The target is an anti-sigma F factor antagonist from a Thermoanaerobacterales bacterium, and the binder is a nanobody; residues in both are numbered sequentially along the chains shown.

Target sequence: MDVVIIKLDHDMIKVNLKGEIDHHASLILREEIDNYIEKHRVKKILFNFKDVSFMDSSGVGMIIGRYKKLQNVGGKIGVVNLAPKIERIFQMSGLFSLISNFNDEKEAIDKL

Starting binder sequence: QVQLVESGGGLVQPGGSLRLSCAASGFTIRKYTMSWVRQAPGEGFEWVSSIYPDGGVYDGDSAKGRFTTSRDDAKNTLYLQMSNLQPEDTGVYYCATFGSPNKEGPKASWGQGTQVTVSS

Nothing here was measured in a laboratory: the structures and the binding outcomes alike are computational predictions.

## Round 1: Phe98Asn with Lys107Arg

For the Phe98Asn and Lys107Arg variant, the predicted strength of binding shrinks, so the starting design remains the working design. Both positions lie in CDR3, the binder's third binding loop. Phe98 sits against the target's Ile64, Gly94 and Leu98. Asn98 keeps only Leu98 from that group, while its side chain gains a hydrogen bond to the backbone of the target's Gly94. Residue 107 has no lasting contact with either side chain. The binder's Phe45 also loses the target's Ile64. The likely reason is that a small polar side chain replaces a large aromatic one on a greasy patch, although the paired mutations are not tested separately.

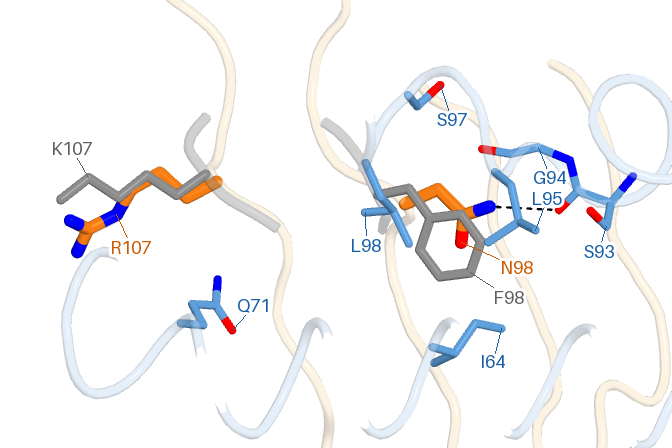
Phe98Asn and Lys107Arg, with the old binder side chains in gray, the new ones in orange and target residues including Ile64, Gly94 and Leu98 in blue. Each close-up shows one of several predicted models, with close polar atoms joined by dashes; the text counts only contacts that most of the models share.

## Round 2: Ser100Glu

The Ser100Glu variant is predicted to engage the target about as strongly as the working design does, and it is not carried forward. Ser100, also in CDR3, only grazes the target's Ser97. Glu100 gives up even that and finds no lasting partner. With so little contact before or after, it is plausible that the change in charge and size matters little here.

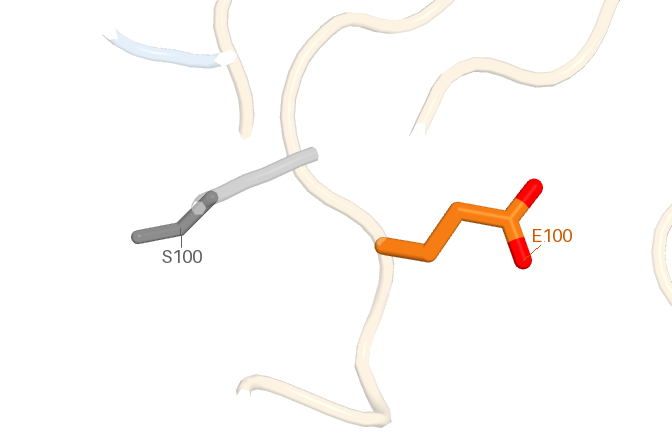
Ser100Glu, with the old binder laid onto the new pose and no target residue close enough to be drawn.

## Round 3: Pro101Thr with Lys107Tyr

The Pro101Thr and Lys107Tyr variant is predicted to leave the binder far less able to bind the target, so the working design stands. In CDR3, Pro101 rests against the target's Ser97, and Thr101 still does. Lys107 has no lasting contact, whereas Tyr107 lightly meets the target's Tyr67 and Gln71. Elsewhere, the binder's Phe45 loses the target's Ile64, and its Asp61 loses a hydrogen bond to the side chain of the target's Ser57. These losses fit the direction of the result but do not clearly explain its size, and neither mutation can be blamed alone.

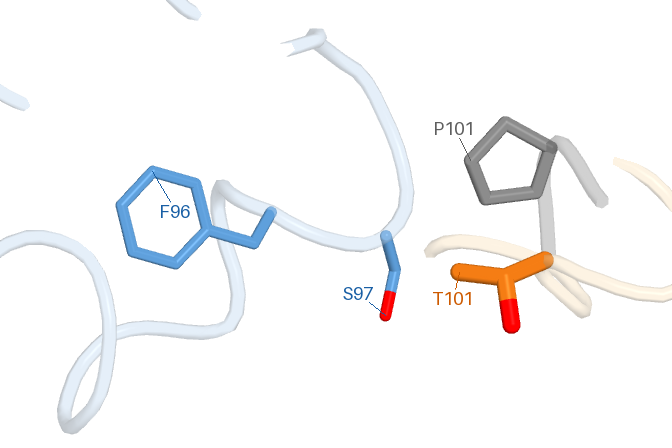
Pro101Thr from the paired variant, with the old binder laid onto the new pose, near the target's Phe96 and Ser97.

## Round 4: Thr33Asp with Ser35Lys

It is binding to the target that is assessed for the Thr33Asp and Ser35Lys variant, and the variant is predicted to bind far less strongly than the working design, which is kept. Both positions are in CDR1, the first binding loop. Thr33 and Ser35 lightly touch the target's Gly94 and Ser93, respectively. In the variant, Asp33 has no lasting contact, and the predicted pose is a different one, with Lys35 brushing the target's Leu8, Asp9 and Ile109 instead. Two new charges may be poorly tolerated in this region, but the pair leaves their separate effects unknown.

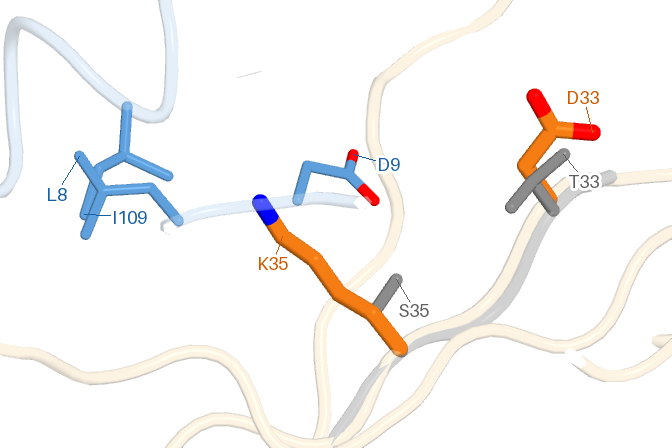
Thr33Asp and Ser35Lys, with the old binder laid onto the new pose, near the target's Leu8, Asp9 and Ile109.

## Round 5: Ser50Asn

As long as Ser50Asn is included, the binder is expected to underperform the working design by a wide margin, so Ser50 stays. This residue is in CDR2, the second binding loop. It nestles against the target's Ser93, and its side chain hydrogen-bonds to that residue's backbone. For Asn50, the model gives no placement reliable enough to read contacts from. Asparagine is polar too, so its larger size may be the problem.

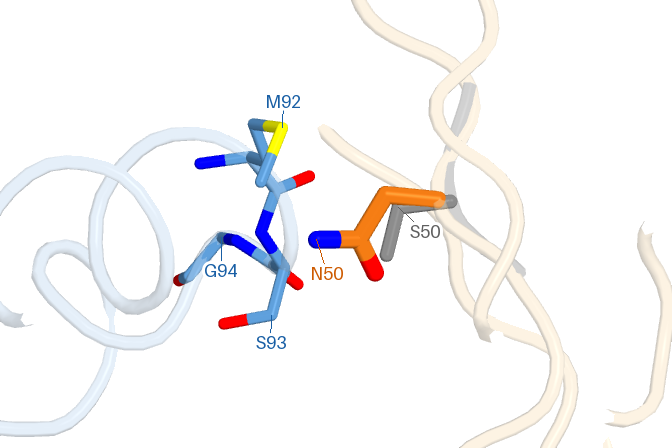
Ser50Asn, with the variant laid onto the earlier design's pose, near the target's Met92, Ser93 and Gly94.

## Round 6: Ser50Asp

For the Ser50Asp variant, the predicted strength of binding shrinks greatly, and the working design is unchanged. The mutation again puts at risk the serine's contact and hydrogen bond with the target's Ser93. Asp50 has no trustworthy predicted position, so its new contacts cannot be described. Aspartate is both larger than serine and negatively charged; either property could contribute.

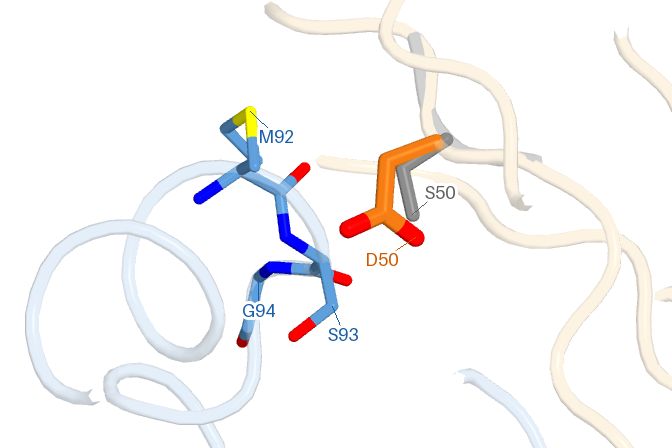
Ser50Asp, with the variant laid onto the earlier design's pose, near the target's Met92, Ser93 and Gly94.

## Round 7: Ser50Tyr

The Ser50Tyr variant is predicted to engage the target far less strongly than the working design does, and it is set aside. Here a large aromatic ring replaces the small side chain that meets the target's Ser93. Once more, the model does not settle on a dependable pose. The simplest inference is that the space beside Ser93 is too tight for such a bulky group.

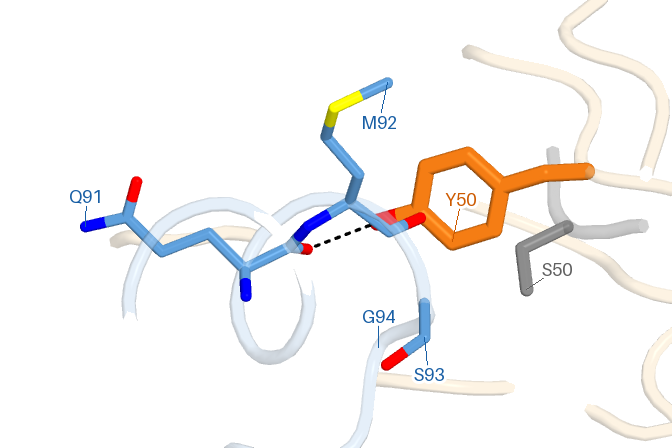
Ser50Tyr, near the target's Gln91, Met92, Ser93 and Gly94.

## Round 8: Tyr52Glu

The Tyr52Glu variant is predicted to leave the binder less able to bind the target, so Tyr52 is retained in the working design. In CDR2, the side chain of Tyr52 hydrogen-bonds to the backbone of the target's Gln91. Glu52 instead forms a salt bridge with the target's Arg30, a natural pairing of opposite charges. The pose shifts, however, and contacts disappear elsewhere: the binder's Phe45 loses the target's Ile64, Asp61 loses a hydrogen bond to Ser57, and Ala108 loses Tyr67. The new salt bridge probably does not repay those losses.

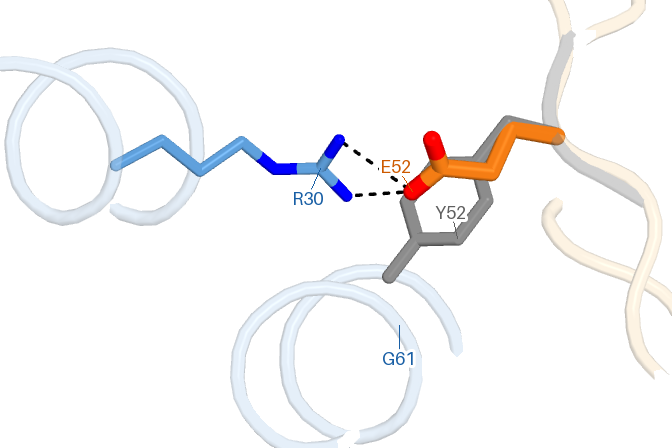
Tyr52Glu, with the old binder laid onto the new pose, near the target's Arg30 and Gly61.

## Round 9: Ser50Phe

It is binding to the target that is assessed for the Ser50Phe variant, and the variant is predicted to bind far less strongly than the working design, which carries on unchanged. Phenylalanine is large and cannot replace the hydrogen bond that Ser50's side chain makes to the backbone of the target's Ser93. No reliable pose emerges for Phe50. Size and lost polarity are both plausible causes.

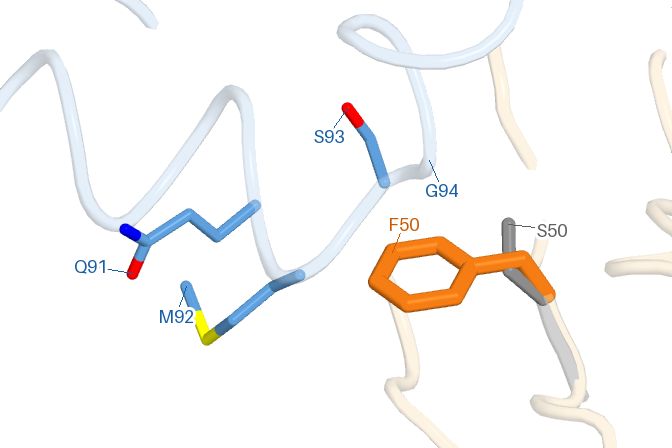
Ser50Phe, with the variant laid onto the earlier design's pose, near the target's Gln91, Met92, Ser93 and Gly94.

## Round 10: Ser50Asn with Tyr58Phe

As long as Ser50Asn and Tyr58Phe are included together, the binder is expected to fall far short of the working design, so neither is carried forward. Both positions are in CDR2: Ser50 meets the target's Ser93, and Tyr58 lies against the target's Met92. Neither new side chain has a dependable predicted position. Ser50Asn alone is already predicted to be very harmful, so this pair says little about Tyr58Phe.

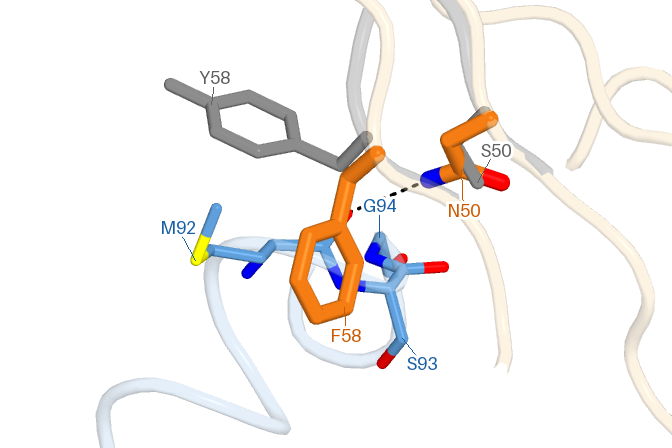
Ser50Asn and Tyr58Phe, near the target's Met92, Ser93 and Gly94.

## Round 11: Phe98Asp

For the Phe98Asp variant, the predicted strength of binding shrinks sharply, and the working design keeps Phe98. That CDR3 ring covers the target's Ile64, Gly94 and Leu98. Asp98 has no reliable predicted placement. A negative charge is a poor match for the greasy side chains of Ile64 and Leu98, which probably accounts for much of the loss.

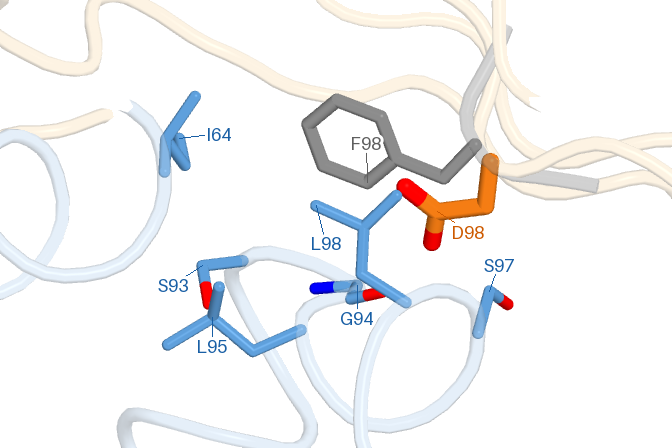
Phe98Asp, with the variant laid onto the earlier design's pose, near target residues including Ile64, Gly94 and Leu98.

## Round 12: Ser100Tyr with Ala108Pro

The Ser100Tyr and Ala108Pro variant is predicted to engage the target more strongly than the working design does, and it becomes the new working design. Both mutations are in CDR3. Ser100 only grazes the target's Ser97, and Tyr100 has no lasting contact. Ala108 touches the target's Tyr67 and makes a backbone hydrogen bond to Gln71; Pro108 keeps both and adds contact with Leu98. That extra nonpolar contact may help, though the pair alone does not prove which mutation matters.

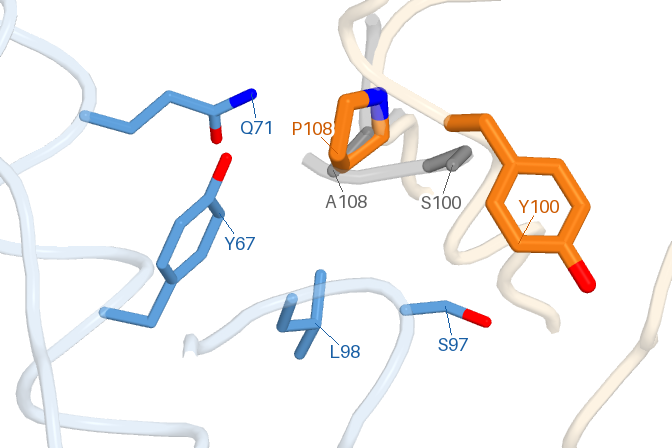
Ser100Tyr and Ala108Pro, near the target's Tyr67, Gln71, Ser97 and Leu98.

## Round 13: Tyr52Ser with Phe98Val

The Tyr52Ser and Phe98Val variant is predicted to leave the binder far less able to bind the target, so the working design does not change. In that design, the side chain of Tyr52 hydrogen-bonds to the backbones of the target's Gln91 and Gly94; Ser52 has no lasting contact. Val98 still meets Gly94 and Leu98 and gains Ser97, but it loses Ile64. Both replacements are smaller, which may leave the surface less well covered, but their effects cannot be separated.

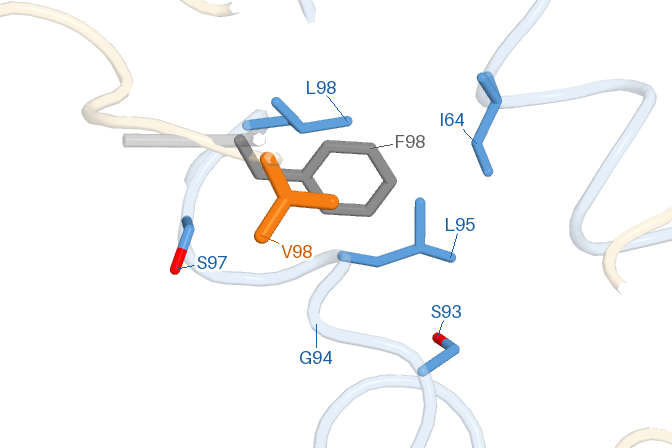
Phe98Val from the paired variant, near target residues including Ile64, Gly94, Ser97 and Leu98.

## Round 14: Ser35Val

It is binding to the target that is assessed for the Ser35Val variant, and the variant is predicted to bind more strongly than the working design, so Val35 is carried forward. In CDR1, both the old serine and the new valine only lightly touch the target's Ser93. The listed contacts therefore do not explain the gain.

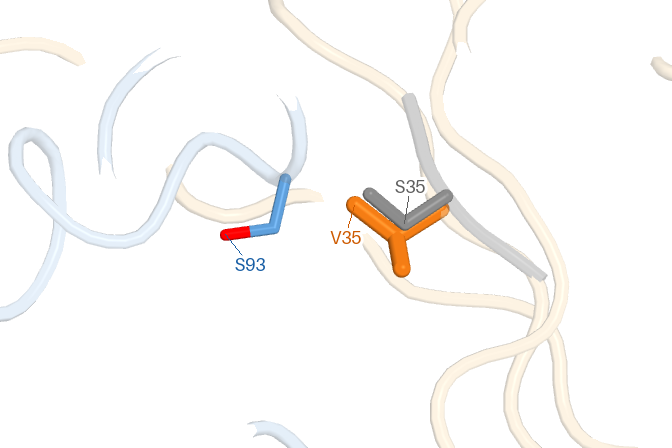
Ser35Val, near the target's Ser93.

## Round 15: Pro108Ser

As long as Pro108Ser is included, the binder is expected to underperform the working design, so Pro108 is kept. Ser108 retains the backbone hydrogen bond to the target's Gln71 and adds another to that residue. But it loses the proline's contacts with Tyr67 and Leu98, and the binder's Trp110 loses its own hydrogen bond to Gln71. Nonpolar contact seems to be worth more here than the added polar one.

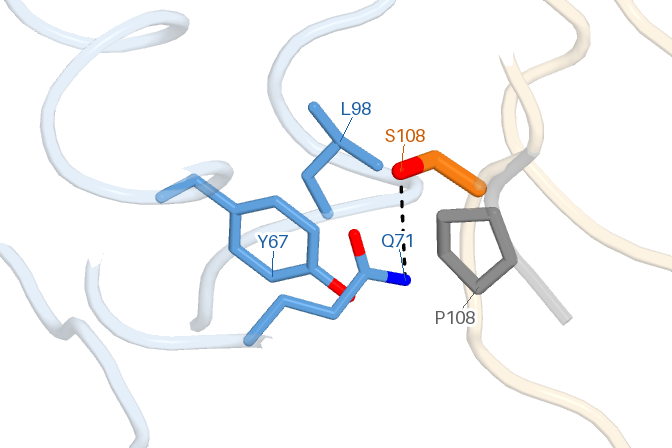
Pro108Ser, near the target's Tyr67, Gln71 and Leu98.

## Round 16: Tyr52His

For the Tyr52His variant, the predicted strength of binding grows, and His52 joins the working design. The side chain of Tyr52 hydrogen-bonds to the backbones of the target's Gln91 and Gly94, whereas that of His52 hydrogen-bonds to the backbone of Met92. Histidine remains aromatic and polar but is smaller, which may suit this spot. The contacts alone do not show why the exchange is favorable.

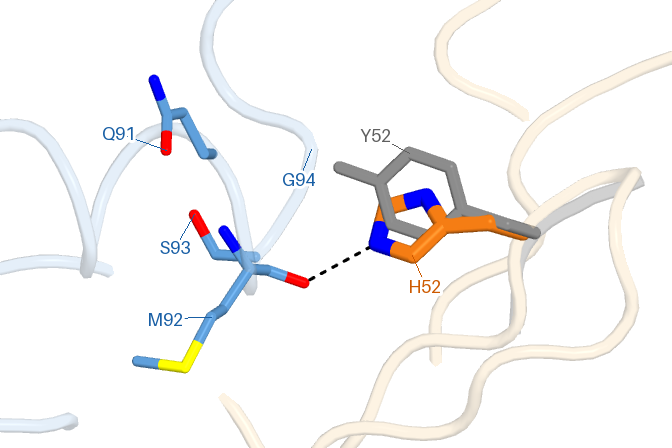
Tyr52His, near the target's Gln91, Met92, Ser93 and Gly94.

## Round 17: Tyr100Ser

The Tyr100Ser variant is predicted to engage the target about as strongly as the working design does, so Tyr100 stays. The tyrosine has no lasting contact, and the serine only skims the target's Ser97. Neither side chain appears to do much at the interface, which fits the near-tie.

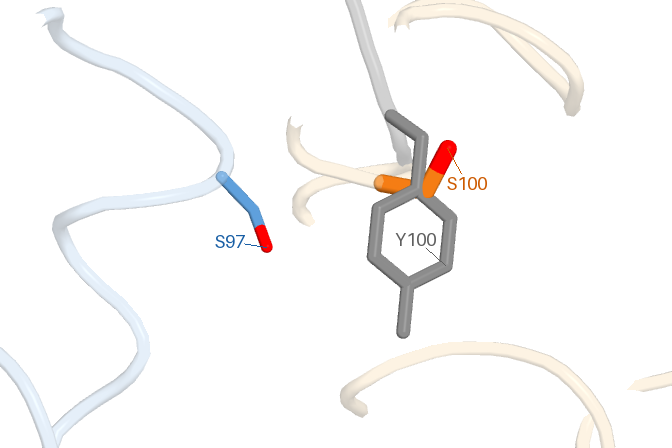
Tyr100Ser, near the target's Ser97.

## The final design and its lessons

The best design overall carries Ser35Val, Tyr52His, Ser100Tyr and Ala108Pro, and is predicted to bind far more strongly than the starting design. Whether it binds in reality is unknown.

Final binder sequence: QVQLVESGGGLVQPGGSLRLSCAASGFTIRKYTMVWVRQAPGEGFEWVSSIHPDGGVYDGDSAKGRFTTSRDDAKNTLYLQMSNLQPEDTGVYYCATFGYPNKEGPKPSWGQGTQVTVSS

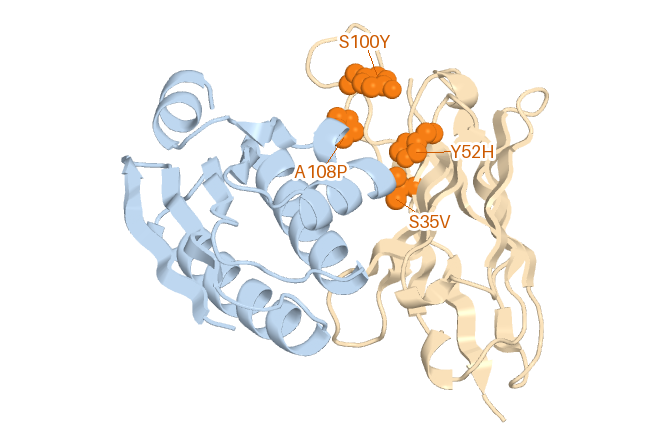
The whole final complex, with the target in pale blue, the binder in pale orange and the side chains that differ from the start as orange spheres.

The predictions favor a binder that keeps a small serine at position 50, against the target's Ser93: Asn, Asp, Tyr and Phe all fare far worse there. They favor a large aromatic at 98, over the target's Ile64, Gly94 and Leu98. Asp98 is strongly disfavored, and Asn98 and Val98 appear only in losing pairs.

At 108, proline outperforms serine, consistent with a value for nonpolar contact with Tyr67 and Leu98. At 52, histidine is preferred to tyrosine, and tyrosine to glutamate; serine there was tested only alongside Phe98Val. At 35, valine beats serine for reasons the contacts leave open, while lysine loses in a pair. Position 100 tolerates Ser, Glu or Tyr with little apparent effect.

The binder's Phe45, Trp47 and Trp110 also cover much of the target's surface, and Glu46 and Asp61 hydrogen-bond to its Ser57. None of these was mutated, so keeping them is the cautious choice rather than a tested rule. Above all, the predictions advise against bulk at 50 and negative charge at 98, and against assuming that a new hydrogen bond or salt bridge will repay lost contact elsewhere.